Mutating a helical minibinder against the pilus assembly protein PilZ

The surface that the binder covers on PilZ, a pilus assembly protein from Pontibacillus, is built mostly of beta strands, with aromatic and aliphatic side chains lying among acidic and polar ones. The 64-residue binder lays its second and third helices across it. All structures and changes in binding described here are predicted, and none is measured.

Target sequence: MLKIGMPITLELKHSDQEEPEVFRCKLVEYHDDVLYIDYPVNQTTGKTGFFFEGTQFKATFVGKDESVYVFETEVRGRKKLNIPVLALHFPGKEQILRIQRRQYVRVETAVDVSVHPSTGSGPSFTSTTVDISGGGAAVISSPNLEVEEEDRIEVWFVIPLASGETQYIQTLSRVVRVWKGNAKERDKLSLEFDEIDENDRQIIIRFCFERQLANRRRSVL

Starting binder: MSEEYQRLYELAEEFAKEYGPFAEKIVDIGYVIILHAARHGLELDDEDLLSALEKIAKKEERRR

Structure prediction before any mutation:
Amino acid sequence: MLKIGMPITLELKHSDQEEPEVFRCKLVEYHDDVLYIDYPVNQTTGKTGFFFEGTQFKATFVGKDESVYVFETEVRGRKKLNIPVLALHFPGKEQILRIQRRQYVRVETAVDVSVHPSTGSGPSFTSTTVDISGGGAAVISSPNLEVEEEDRIEVWFVIPLASGETQYIQTLSRVVRVWKGNAKERDKLSLEFDEIDENDRQIIIRFCFERQLANRRRSVL
Amino acid sequence: MSEEYQRLYELAEEFAKEYGPFAEKIVDIGYVIILHAARHGLELDDEDLLSALEKIAKKEERRR
Repeated sequence: MLKIGMPITLELKHSDQEEPEVFRCKLVEYHDDVLYIDYPVNQTTGKTGFFFEGTQFKATFVGKDESVYVFETEVRGRKKLNIPVLALHFPGKEQILRIQRRQYVRVETAVDVSVHPSTGSGPSFTSTTVDISGGGAAVISSPNLEVEEEDRIEVWFVIPLASGETQYIQTLSRVVRVWKGNAKERDKLSLEFDEIDENDRQIIIRFCFERQLANRRRSVL
Repeated sequence: MSEEYQRLYELAEEFAKEYGPFAEKIVDIGYVIILHAARHGLELDDEDLLSALEKIAKKEERRR
């Protein structure tokens, strides 16, 4: 669930009647029931926060499994590793709230797609997925495609099942996020399936499990 | 491989002509089917392509 360098959000517990102060930090190291973080930076002001031992936070991070983890913590002290760090209490699993954000297994695989933007957002194009699940996909976008979050586009997926059977799945997908690339990376779209035949969704779910199983077979564990 | 798939591209274009306002979309989906077969070294003959396009056209008509 933990990864060195991962971002952690800290919400300072002042008063229930005020807007909480929110800080960002990164995990530097961890051991047993202690997290070591770099000095938190106030998200609004950009200034480094300094906290006494016993200062209490509500901490939030996204784990390796893409779940959101929330827990109560407090500053145990300061320490100097390679950099100055704060030591925070890391409670047992029973005291950590886990919010699973995904209903469907997501697999990283390149699936061929045909993308049909609506309402003059741009011409149709072919592409591939970065990942796919029963609930959505991330697709590589055409350059200069002009779509915004919440725009709906039609996407057809070419799904090669392990049986050798190829399935052609129609979706009406909603743009959840637009990722602008740079000189070396192409733009991407994160999509959620707003309309998909339930039988077709089950085909995608089956495909995702087949790909996940194939990945495990490559790994000697 | 381009000449073998060029015939299939032309077949998809000819098939789509009967679908009026949906013709361009059907051609585009036909292209991705052919591209997928080419990328993965799959056999795709005329009947395979036409069968796939008929299923796609039927799905498109139901959504309208």

Each round mutates the working design, the best binder so far, and is compared with it. Mutations always refer to the binder.

Round 1 makes I33V in helix 2, where the isoleucine rests against the target's Y168. The predicted binding outlook is strongly positive, and the mutation is kept. Valine still meets Y168, so the contacts do not explain the gain, though one carbon fewer may let the helix sit more comfortably.

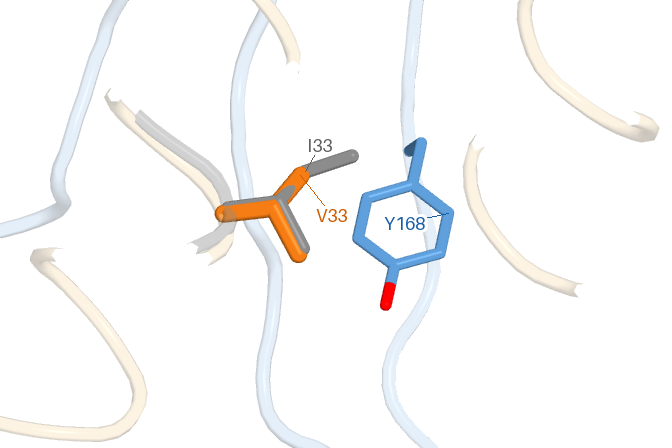
I33V beside Y168, with the old side chain in gray, the new one in orange and the target in blue. These views use one predicted model apiece and draw its polar contacts as dashes; the description keeps to bonds found in a majority of the models.

Round 2 makes E13V in helix 1, where the glutamate has no lasting contact with PilZ. The modelled effect on binding is favorable, and V13 is carried forward. It too stays clear of the target, but the binder's Y31 now reaches target T126 while its V32 leaves target V158. Any benefit is presumably indirect.

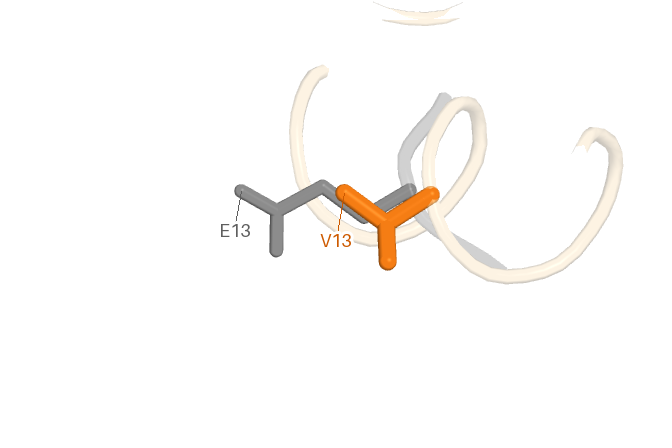
E13V, with no target residue near enough to draw.

Round 3 combines V32Y, A52V and R63Y. V32 lies against the target's D112, V113, S114 and T126, A52 against its Y168, and R63 against its Q170 while bonding to E195. Binding is predicted to be greatly weakened, and the set is discarded. No reliable pose emerges. Tyrosine may overcrowd position 32, but the mutations cannot be judged separately.

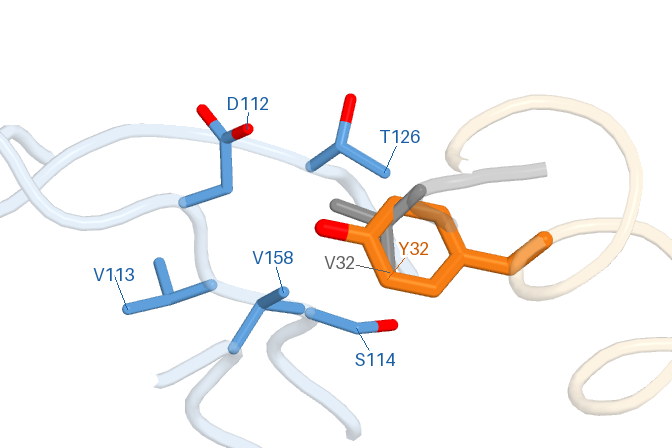
V32Y with target D112, V113, S114, T126 and V158.

Round 4 makes H36S in helix 2, replacing a histidine that hydrogen bonds to the target's D112 and touches V158 and P160. The variant is expected to bind better and becomes the working design. Serine stays against D112 and V158 without that bond, while the binder's V32 regains V158 and its H40 reaches P160. A smaller side chain probably lets its neighbors settle onto the target.

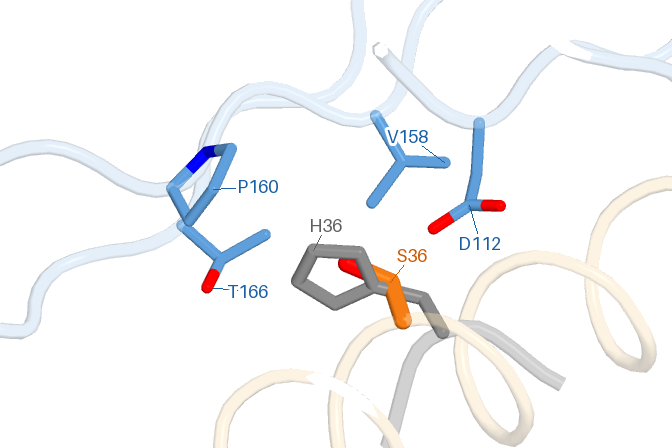
H36S with target D112, V158, P160 and T166.

Round 5 makes I29T in helix 2, where isoleucine leans on the target's W156. The computed outlook is strongly negative, so I29 stays. Threonine still touches W156 and adds a hydrogen bond to target S114, which in this setting may not repay the loss of nonpolar surface against the tryptophan.

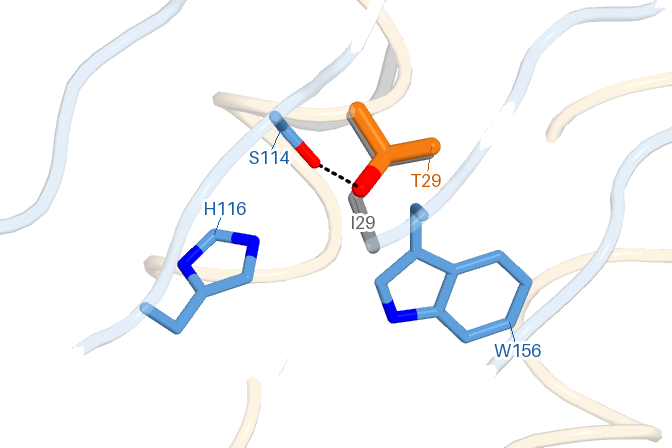
I29T with target S114, H116 and W156.

Round 6 makes V33I, restoring the original residue where valine contacts the target's Y168. The predicted effect is highly unfavorable, and valine remains. The complex has no dependable pose, so no particular clash can be identified, but the result agrees with round 1 in suggesting limited room.

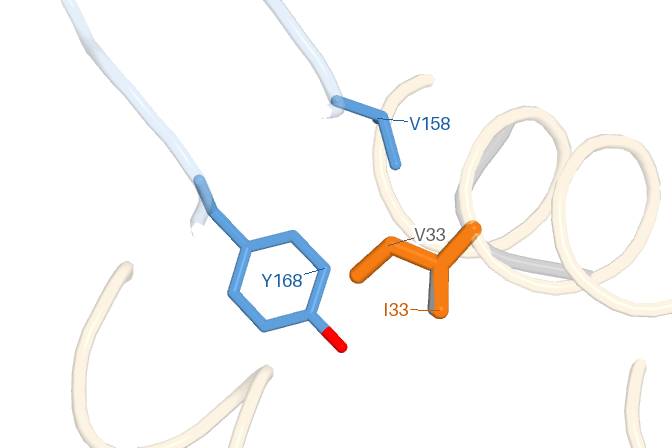
V33I with target V158 and Y168.

Round 7 makes K59R in helix 3. The lysine lies on the target's W156, hydrogen bonds to the backbone of Y168 and forms a salt bridge with D200. Modelled binding is much weaker, and the mutation is rejected. Arginine preserves all these interactions, while the binder's S36 gains a hydrogen bond to target D112 and its V32 loses target T126. The contacts offer no clear explanation, though the bulkier charged group may shift the binder.

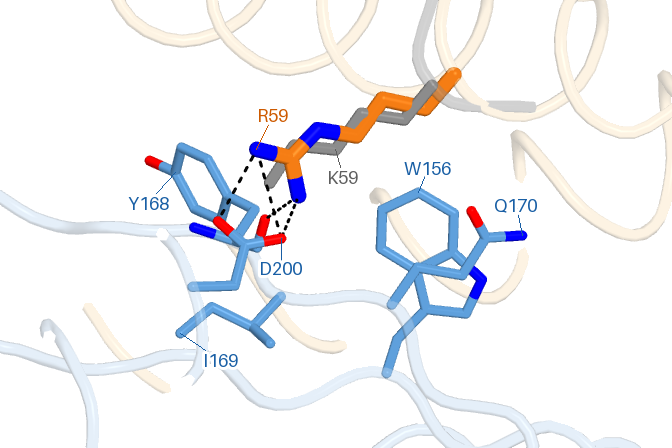
K59R with target W156, Y168 and D200.

Round 8 makes E60S in helix 3, where glutamate hydrogen bonds to the target's Q170 but sits near the like-charged E154. This variant is predicted to bind worse and is dropped. Serine only grazes W156 and Q170, so the lost hydrogen bond seems to outweigh any relief from repulsion.

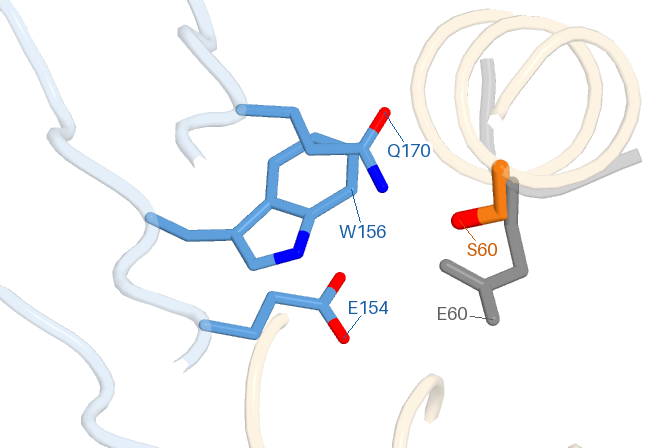
E60S with target E154, W156 and Q170.

Round 9 makes S36Q, at the serine that nestles against the target's D112 and V158. The predicted outlook is strongly negative, and serine is retained. Glutamine hydrogen bonds to D112 and the backbone of V158, yet the binder's H40 loses target P160. As with histidine, extra bonding apparently fails to make up for extra bulk.

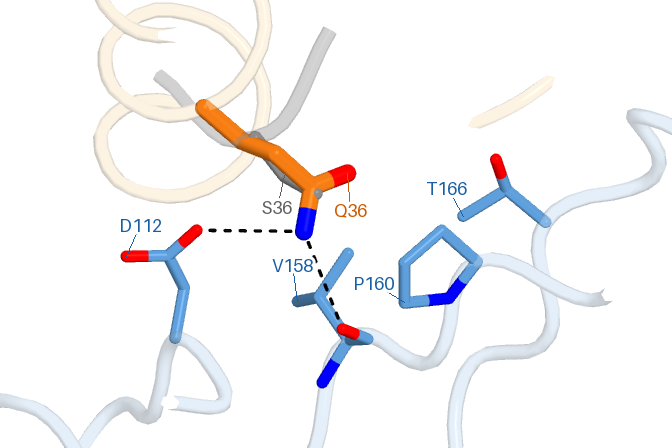
S36Q with target D112, V158 and P160.

Round 10 combines S2T, D28M and V33I. S2, in a loop, makes no steady contact, D28 in helix 2 touches the target's H116, and V33 touches its Y168. The computed effect is unfavorable, and the set is not adopted. T2 remains free, M28 extends from H116 to target S124 and F125, and I33 meets Y168. Earlier rounds make isoleucine the likeliest cause, although it is not isolated here.

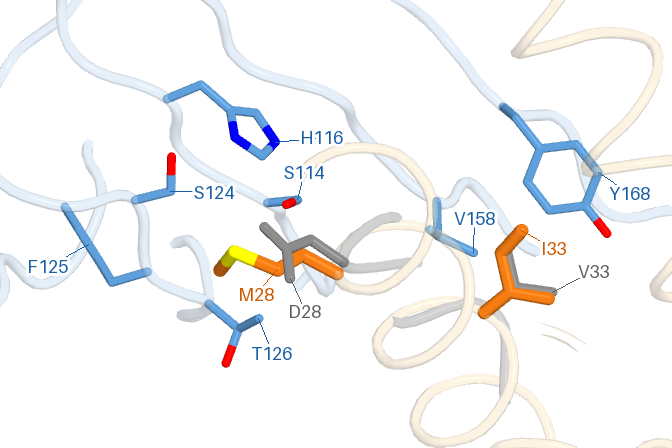
D28M and V33I with target H116, S124, F125 and Y168.

Round 11 makes R39Q in helix 2, where arginine forms a salt bridge with the target's D112. Predicted binding falls sharply, so R39 stays. Glutamine scarcely reaches D112, and a new hydrogen bond to it from the binder's S36 seems a poor substitute for the charge pair.

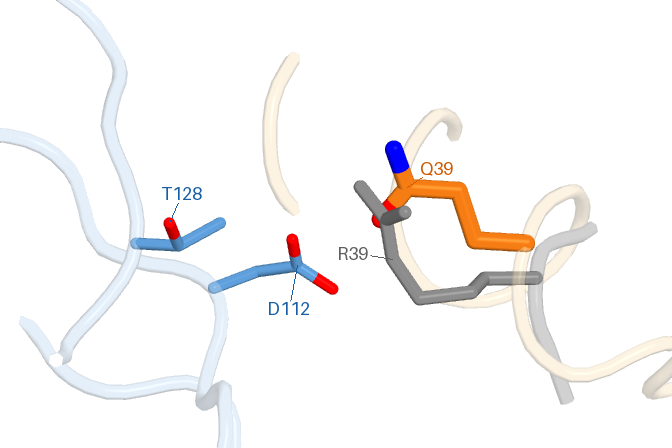
R39Q with target D112 and T128.

Round 12 makes S36R, again at the serine beside the target's D112 and V158. The variant is expected to bind far worse and is set aside. Arginine touches both but forms no salt bridge, and the binder's V32 and H40 lose target V158 and P160, respectively. Size again appears decisive, since histidine, glutamine and arginine all fare worse than serine.

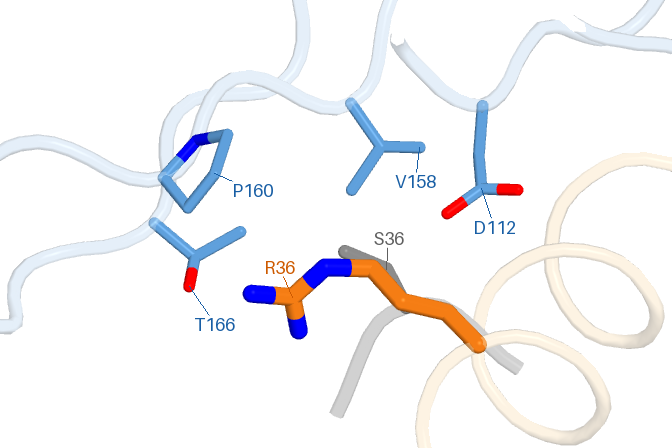
S36R with target D112, V158 and P160.

Round 13 combines D28M, I29T and V32A in helix 2. D28 touches the target's H116, I29 its W156, and V32 its D112, V113, S114, T126 and V158. The modelled outlook is positive, and all three are carried forward. M28 lies on target S124 and F125, T29 hydrogen bonds to S114 and H116 while keeping W156, and A32 touches only V113. The binder's E24 also bonds to the backbone of target S124, and its V33 reaches V158. Alanine may let the helix approach so that threonine, costly alone in round 5, finds better partners, but the credit belongs to the set.

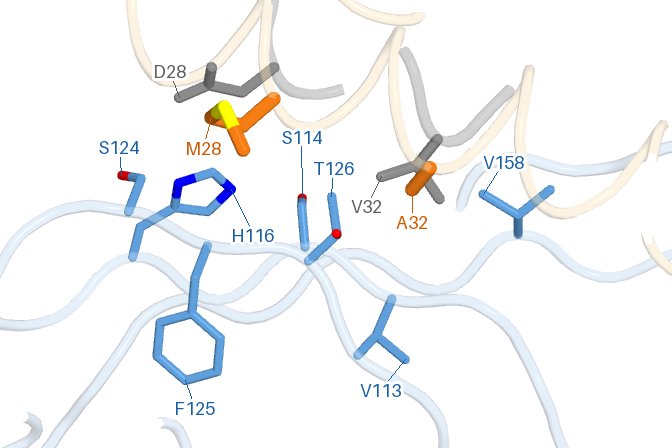
V32A and D28M with target V113, H116, S124 and F125.

Round 14 makes K25D in helix 2, where lysine rests on the target's H116 and forms a salt bridge with E154. The predicted effect is unfavorable, and lysine is kept. Aspartate hydrogen bonds to target H116 and S124, while the binder's E24 loses its bond to S124. Placing a negative charge beside E154 probably turns attraction into repulsion.

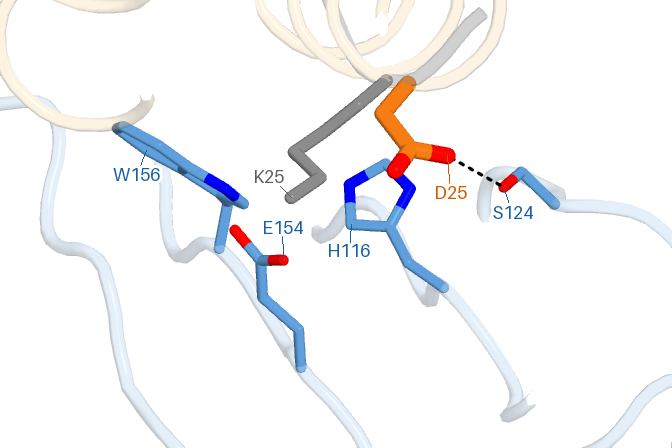
K25D with target H116, S124 and E154.

Round 15 makes H40R in helix 2, where histidine contacts the target's P160. Computed binding is essentially unchanged, and the working design stands. Arginine keeps P160 and adds a hydrogen bond to target T166, perhaps too exposed to water to be worth much.

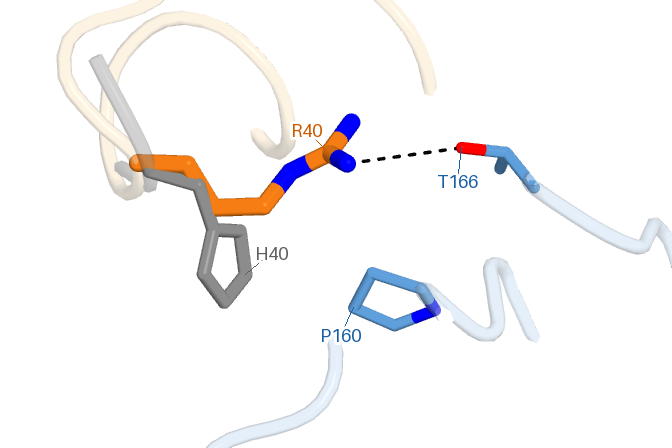
H40R with target P160 and T166.

Round 16 combines K25R, L35I and R39S in helix 2. K25 touches the target's H116 and pairs with E154, L35 touches its T126, and R39 pairs with its D112. The variant is predicted to bind much worse and is dropped. R25 and I35 keep their partners, but S39 hardly meets D112, and the binder's V33 loses target V158. Round 11 points toward the broken salt bridge, though the other mutations may contribute.

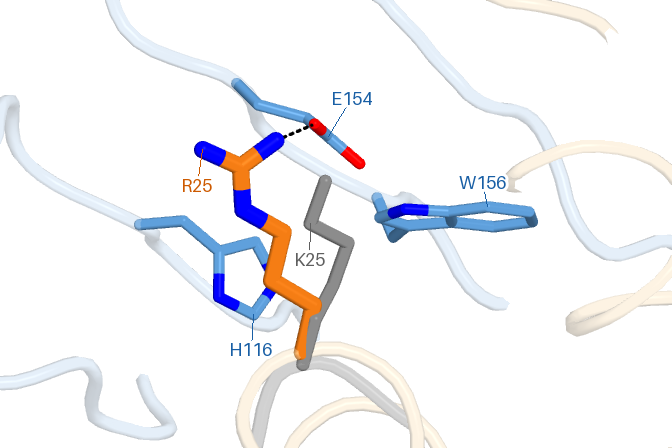
K25R with target H116, E154 and W156.

Round 17 makes R63S near the end of helix 3, where arginine lies on the target's Q170 and forms a salt bridge with E195. The predicted outlook is neutral, and R63 remains. Serine hydrogen bonds to Q170, and the binder's M28 slips off target F125. This peripheral salt bridge seems replaceable.

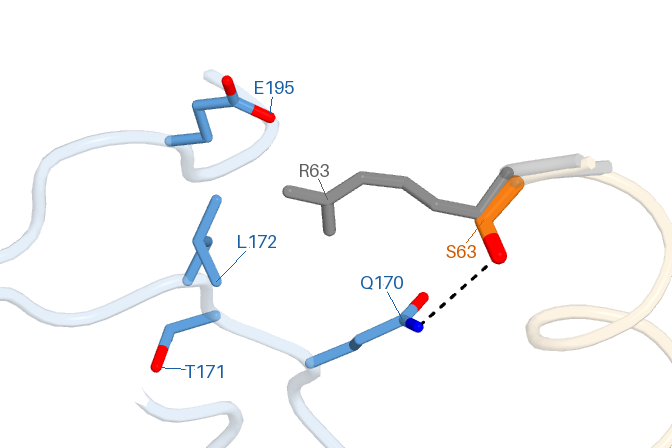
R63S with target Q170 and E195.

Round 18 combines Y31L, H40R and R63S. Y31 in helix 2 touches the target's T126, H40 its P160, and R63 its Q170 and E195. There is no appreciable modelled effect, and the set is not adopted. L31 keeps T126, R40 adds a bond to target T166, and S63 bonds to Q170. Since the latter two are neutral alone, position 31 probably does not need an aromatic ring.

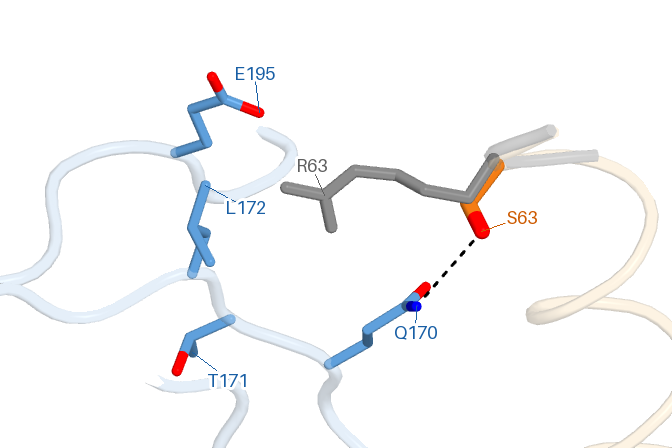
R63S with target Q170, T171, L172 and E195.

The best design overall is that of round 13, carrying E13V, D28M, I29T, V32A, I33V and H36S. It is predicted to bind far better than the starting binder, with a confidently modelled interface.

Final binder: MSEEYQRLYELAVEFAKEYGPFAEKIVMTGYAVILSAARHGLELDDEDLLSALEKIAKKEERRR

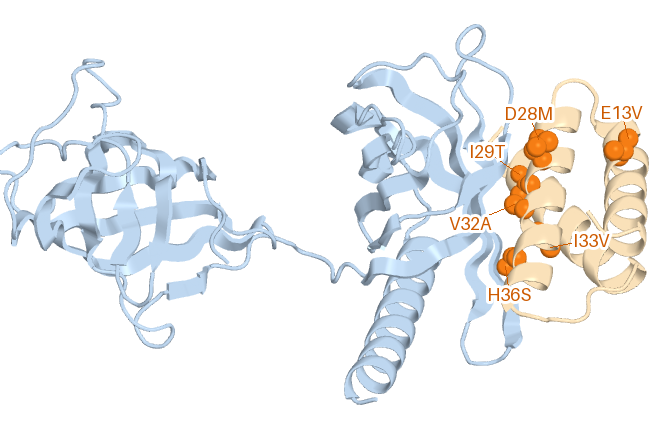
The final complex, with the target in pale blue, the binder in pale orange and the side chains changed from the start as orange spheres.

Against PilZ, the predictions favor compact side chains along the middle of binder helix 2: valine at 33 against target Y168 and V158, and serine at 36 beside D112. Alanine at 32 is favored together with threonine at 29, near target S114, H116 and W156, and methionine at 28, on S124 and F125. The binder's A52 and I56 also cover target Y168, although neither is tested alone, and valine at 13 helps from outside the interface.

Around this center, the predictions favor arginine at 39 for target D112, lysine at 25 for E154, lysine specifically at 59 for W156 and D200, and glutamate at 60 for Q170. Binder positions 31, 40 and 63 appear more tolerant. The changes to avoid are added bulk at 33 or 36, threonine at 29 on its own, an acid at 25 and loss of the charge at 39. Throughout, an added hydrogen bond is a poorer guide to predicted binding than close fit and the right charge pairs.